The starting design is a 72-residue minibinder directed at the ferrous iron transporter FeoA domain-containing protein of Pyrodictium occultum. All structures and effects on binding described here are computed, not measured.

Target sequence: MVDEILRRPDPSGRYVIVVRRTSTSWEELKKLLKGYGLEVEEAGDVVILRTRSRRIAREVALQALKMGILDSG

Starting design: DMELRRLKRKLDEIVDENPDLGIYLELVLSNGILIFIYVTKKNGEIKREIKMFKSYKEVEEEVEKIVEELKQ

The binder lays three strands across the target. On the first, Tyr24 rests against target Asp10 and Val16, while Glu26 and Val28 lie beside target Asp71. Binder Ser30 and the adjoining loop residue Asn31 hydrogen-bond to target Asp45. The second strand sets Ile35, Ile37 and Val39 against target Val46, Ile48 and Asp10/Pro11, respectively. The third presents Ile46, Arg48, Ile50 and Met52 to a surface running from target Pro11 to Ala43.

## Mutant 1: I46V

With I46V, the binder is predicted to hold the target about as tightly as the starting design, which remains the current lead. The shorter third-strand side chain keeps target Ser12 but gives up Pro11, which binder Lys41 now contacts. The extra methyl group of isoleucine seems dispensable.

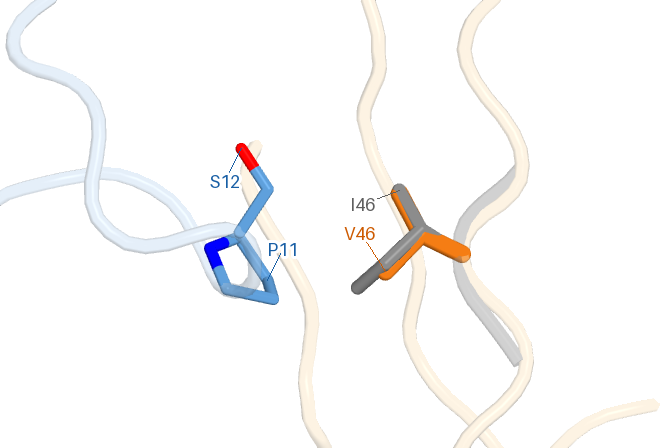
I46V, with the old side chain in gray, the new one in orange, and target Pro11 and Ser12 in blue. The close-ups each come from a single predicted structure, whose polar contacts are dashed; only those that persist from model to model count as bonds in the text.

## Mutant 2: V28G

Were the binder to take on V28G, the predicted result would be a large loss of binding. Val28 rests against target Asp71, and the mutant cannot be placed reliably on the target. Glycine removes the side chain and is a poor strand former, so both packing and first-strand stability may suffer.

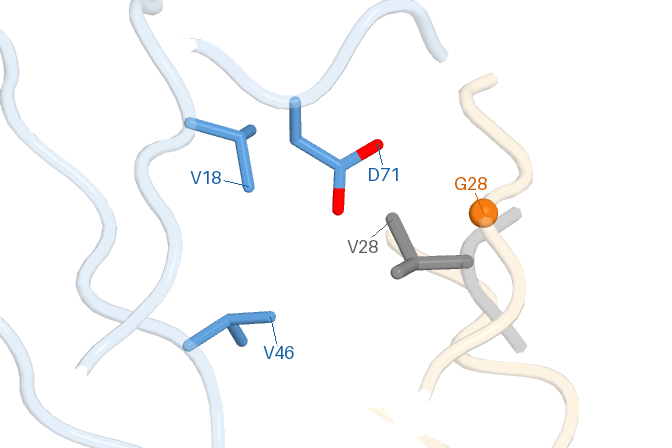
V28G with target Val18, Val46 and Asp71.

## Mutant 3: I37R, T40I, I46S, I50L

Once I37R, T40I, I46S and I50L enter the second and third strands, binding is expected to fall far below that of the current lead. No dependable complex emerges. Replacing Ile37 with a charged arginine against hydrophobic target Ile48 is a plausible cause, although its effect cannot be separated from the others.

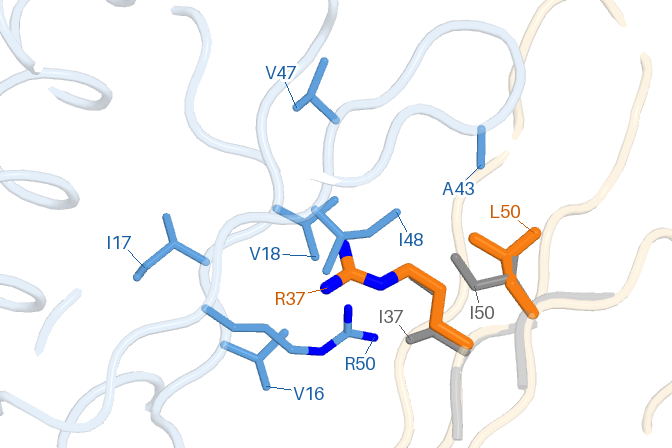
I37R and I50L overlaid on the earlier design's pose, near target Val18, Ala43, Ile48 and Arg50.

## Mutant 4: R48Q

The predicted affinity of R48Q, set against the current lead, comes out about even. Third-strand Arg48 forms a salt bridge with target Glu39 but also lies near the positively charged Arg14 and Arg50. Glutamine keeps the Arg50 contact and hydrogen-bonds to target Arg14 and Glu41. Reduced repulsion and new hydrogen bonds may offset the lost salt bridge. The substitution is not retained.

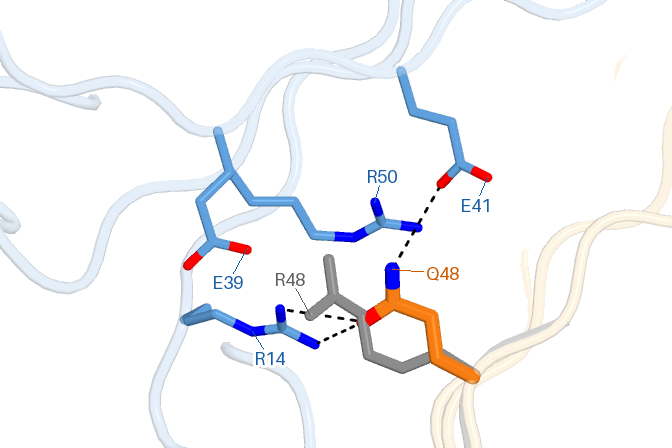
R48Q with target Arg14, Glu39, Glu41 and Arg50.

## Mutant 5: V39Y

With V39Y, the modelled complex seems more loosely bound. On the second strand, tyrosine keeps valine's contacts with target Asp10 and Pro11 and also reaches Val16 and Arg50. Binder Asp12 and Asp16 gain salt bridges to target Arg8, while binder Arg48 leaves target Glu39 and Arg50 to pair with Glu41. The ring may crowd its neighbours at a cost that outweighs its added contacts.

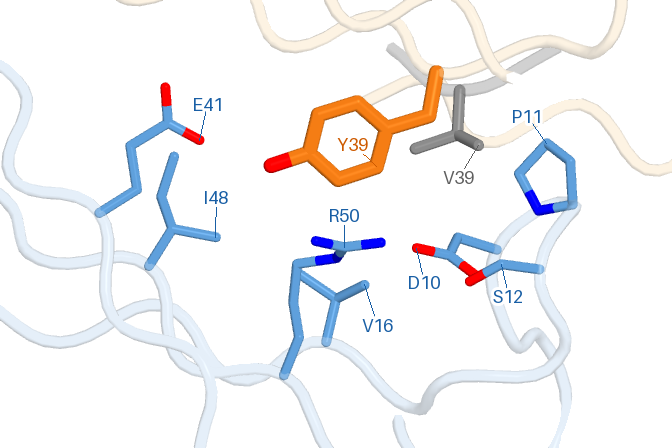
V39Y with target Asp10, Pro11, Val16 and Arg50.

## Mutant 6: D16Q, Y24K, I35V, V39Y

In terms of predicted binding, D16Q, Y24K, I35V and V39Y together are a large step backward from the current lead. The mutant has no reliable placement. V39Y is already unfavourable alone, and losing the Tyr24 ring at target Val16 or shortening Ile35 at target Val46 may add to the cost.

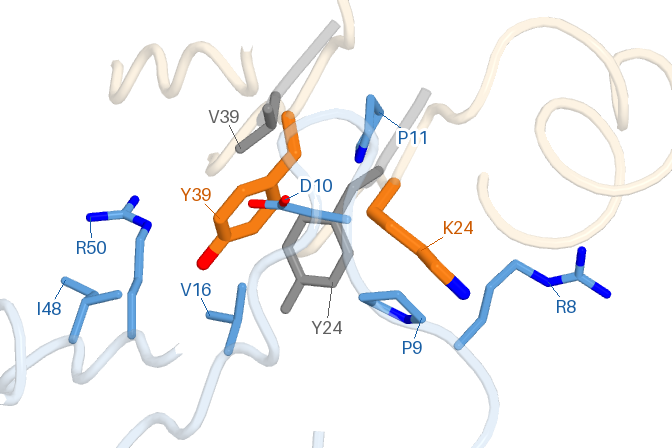
V39Y and Y24K overlaid on the earlier design's pose, near target Asp10, Pro11, Val16 and Arg50.

## Mutant 7: I23F, I37M, R48Y, I50L

With I23F, I37M, R48Y and I50L, the binder is predicted to bind less tightly. Phe23 stays peripheral, Met37 keeps target Ile48, and Tyr48 hydrogen-bonds to target Glu41. Leu50, however, retains only target Ala43, whereas isoleucine also reaches Glu41 and Ile48. Binder Val28 and Ile35 lose their contacts too, suggesting that the sheet as a whole sits less snugly.

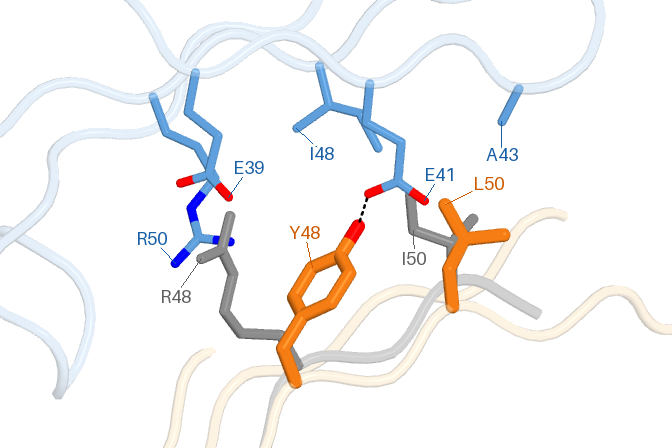
R48Y and I50L with target Glu41, Ala43, Ile48 and Arg50.

## Mutant 8: Y24A

Were the binder to adopt Y24A, a loss of binding would be expected. Alanine on the first strand still touches target Asp10 but no longer reaches Val16. A new salt bridge from binder Asp16 to target Arg8 apparently does not make up for the ring's hydrophobic contact.

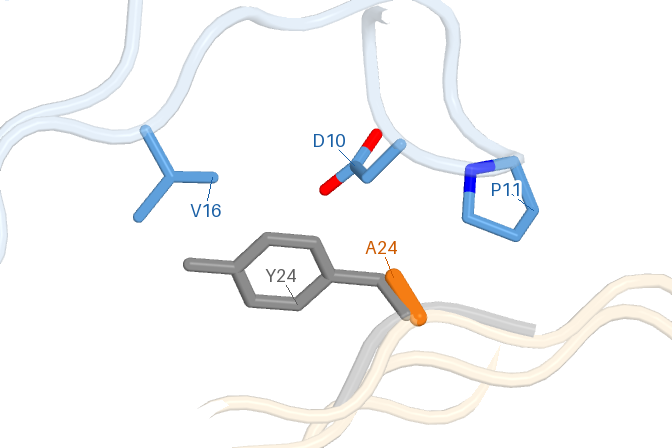
Y24A with target Asp10, Pro11 and Val16.

## Mutant 9: M52F

Once M52F is introduced, binding is expected to increase, and this mutant becomes the current lead. Both side chains rest on target Ala43 from the third strand, but a flat, rigid ring may cover that small residue better than flexible methionine does. Binder Val15 and Asp16 also engage target Arg8, although the Asp16 salt bridge appears in unfavourable mutants as well.

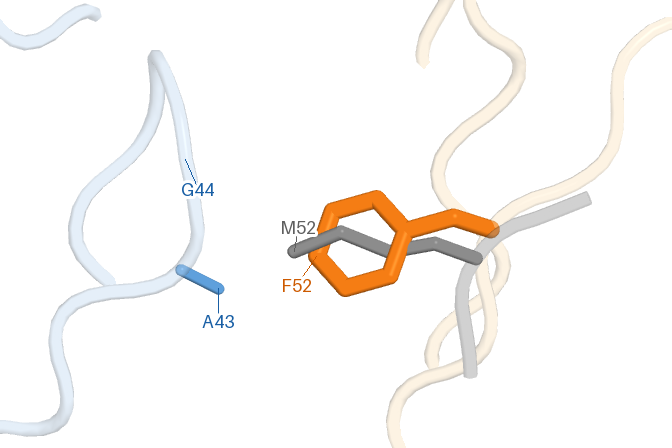
M52F with target Ala43 and Gly44.

## Mutant 10: S30H, N31Y, I35L, I37T

The predicted affinity of the mutant carrying S30H, N31Y, I35L and I37T comes out far behind that of the current lead. Its position on the target is uncertain. Bulky rings replace the small hydrogen-bond partners of target Asp45, and the isoleucines facing target Val46 and Ile48 are exchanged. Either disturbance could contribute.

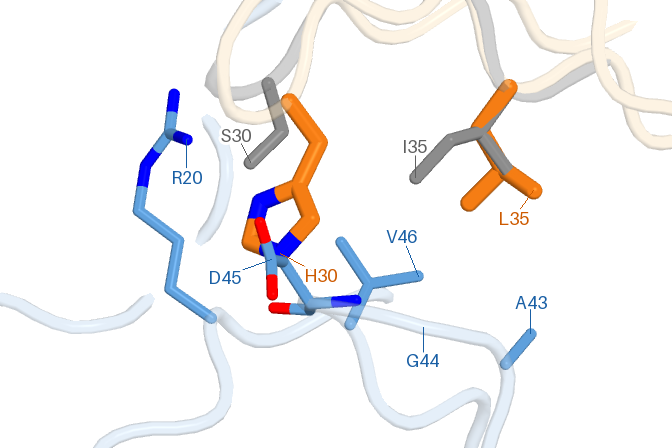
S30H and I35L overlaid on the earlier design's pose, near target Arg20, Asp45 and Val46.

## Mutant 11: K41M

With K41M, the complex is predicted to be much more loosely bound. Second-strand Lys41 touches target Pro11 in the current lead, and the mutant yields no trustworthy arrangement. Methionine should also be able to lie against proline, so the contacts do not explain this result.

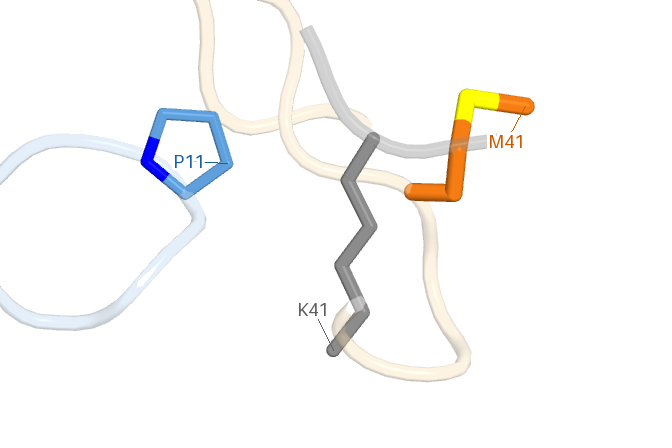
K41M overlaid on the earlier design's pose, near target Pro11.

## Mutant 12: E26R

In terms of predicted binding, E26R is an improvement, and it joins M52F in the current lead. On the first strand, Glu26 places a negative charge beside target Asp71. Arginine instead forms a salt bridge with Asp71, hydrogen-bonds to its backbone, and lies against target Val18 and Gly73. Turning repulsion into attraction, with added packing, probably accounts for the gain.

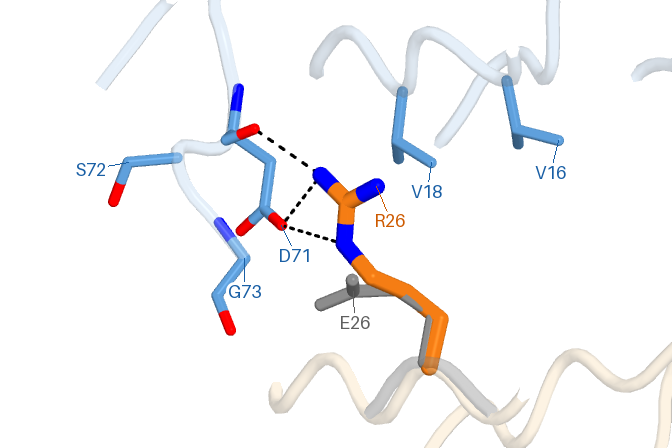
E26R with target Val18, Asp71 and Gly73.

## Mutant 13: G22W

With G22W, the binder is predicted to bind far less tightly. Loop residue Gly22 only grazes target Pro11, and no reliable complex is obtained with tryptophan. There may be no room for the large ring, or the loop may need a backbone conformation that favours glycine.

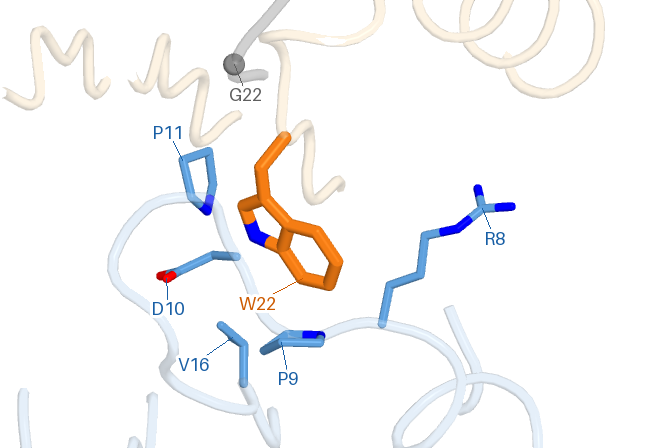
G22W overlaid on the earlier design's pose, near target Arg8, Pro9, Asp10 and Pro11.

## Mutant 14: R26H, L29I, T40L, F52I

Were the binder to take on R26H, L29I, T40L and F52I, the computed result would be a large loss of binding. His26 still touches target Val18 and hydrogen-bonds to Asp71, but lacks the salt bridge and the Gly73 contact. Ile29 loses leucine's backbone hydrogen bond to target Arg20, and neither Ile52 nor Ile50 holds target Ala43. Both earlier gains are thus disturbed, though no single substitution can be blamed.

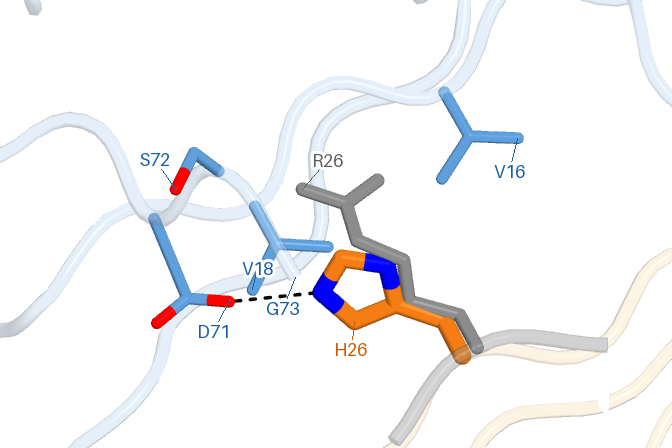
R26H with target Val18, Asp71 and Gly73.

## Mutant 15: R5E, I23M, K41M, R48F

Once R5E, I23M, K41M and R48F are combined, binding is expected to increase, and all four pass into the current lead. Phe48 rests against target Glu41 and Arg50, giving up arginine's salt bridges but also its likely repulsion from target Arg14 and Arg50. Met41 settles onto target Pro11, which lysine only brushes in the preceding lead. Met23 stays marginal, and helical Glu5 makes no lasting contact.

The gain cannot be assigned to one substitution. K41M alone is strongly unfavourable in an earlier lead, so its effect appears to depend on the surrounding sequence.

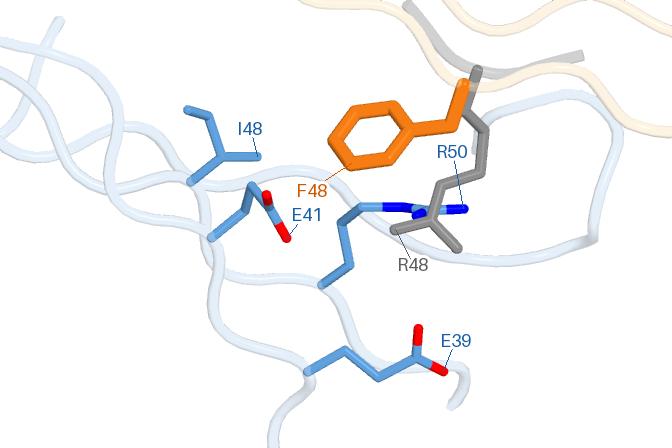
R48F with target Glu39, Glu41, Ile48 and Arg50.

## Mutant 16: I50V

The predicted affinity of I50V comes out about level with the current lead, which is kept. Valine on the third strand loses target Glu41 but retains Ala43 and Ile48, while binder Ile37 gains target Val18. The hydrophobic contacts seem to matter most at this position.

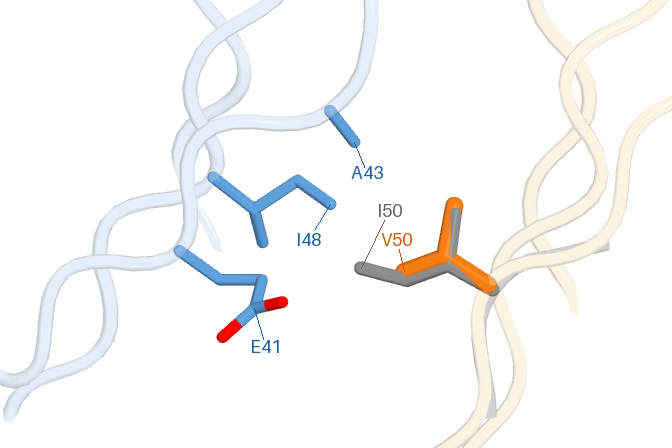
I50V with target Glu41, Ala43 and Ile48.

## Final design and target preferences

The best design is mutant 15, which differs from the start by R5E, I23M, E26R, K41M, R48F and M52F. It is predicted to bind far better than the starting design, with a confidently modelled interface.

Final sequence: DMELERLKRKLDEIVDENPDLGMYLRLVLSNGILIFIYVTMKNGEIKFEIKFFKSYKEVEEEVEKIVEELKQ

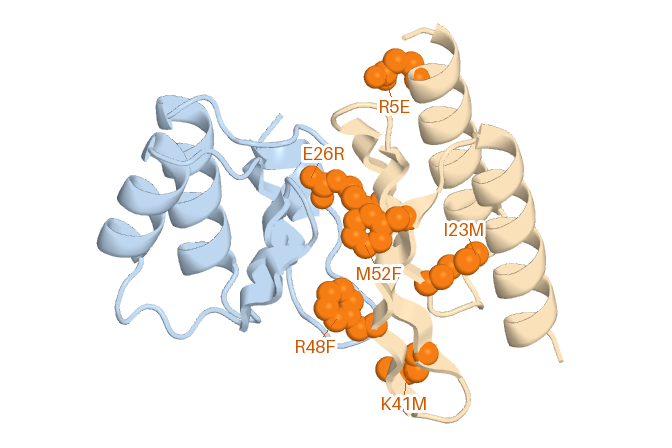
The final complex, with the target in pale blue, the binder in pale orange, and side chains that differ from the start as orange spheres.

The predictions favour a binder sheet with a hydrophobic centre. Compact, branched side chains at binder positions 28, 35, 37, 39 and 50 meet target Asp71, Val46, Ile48, Pro11 and Ala43. Aromatic rings suit position 24, against target Val16, and position 52, against target Ala43. Phe48 and Met41 are supported only as part of a combination, and valine can stand in for isoleucine at 46 or 50.

Around this centre, the clearest preference is for arginine at binder position 26, opposite target Asp71. The favoured design also has hydrogen bonds from Ser30 and Asn31 to target Asp45, a backbone hydrogen bond from Leu29 to target Arg20, and a salt bridge from Asp16 to target Arg8.

The predictions argue against a negative charge at binder position 26, stripping the side chain at 24 or 28, and large rings at 22 or 39. Charged or polar residues at 37, leucine at 50 and bulky residues at 30 and 31 also merit caution, although that evidence comes only from combined substitutions.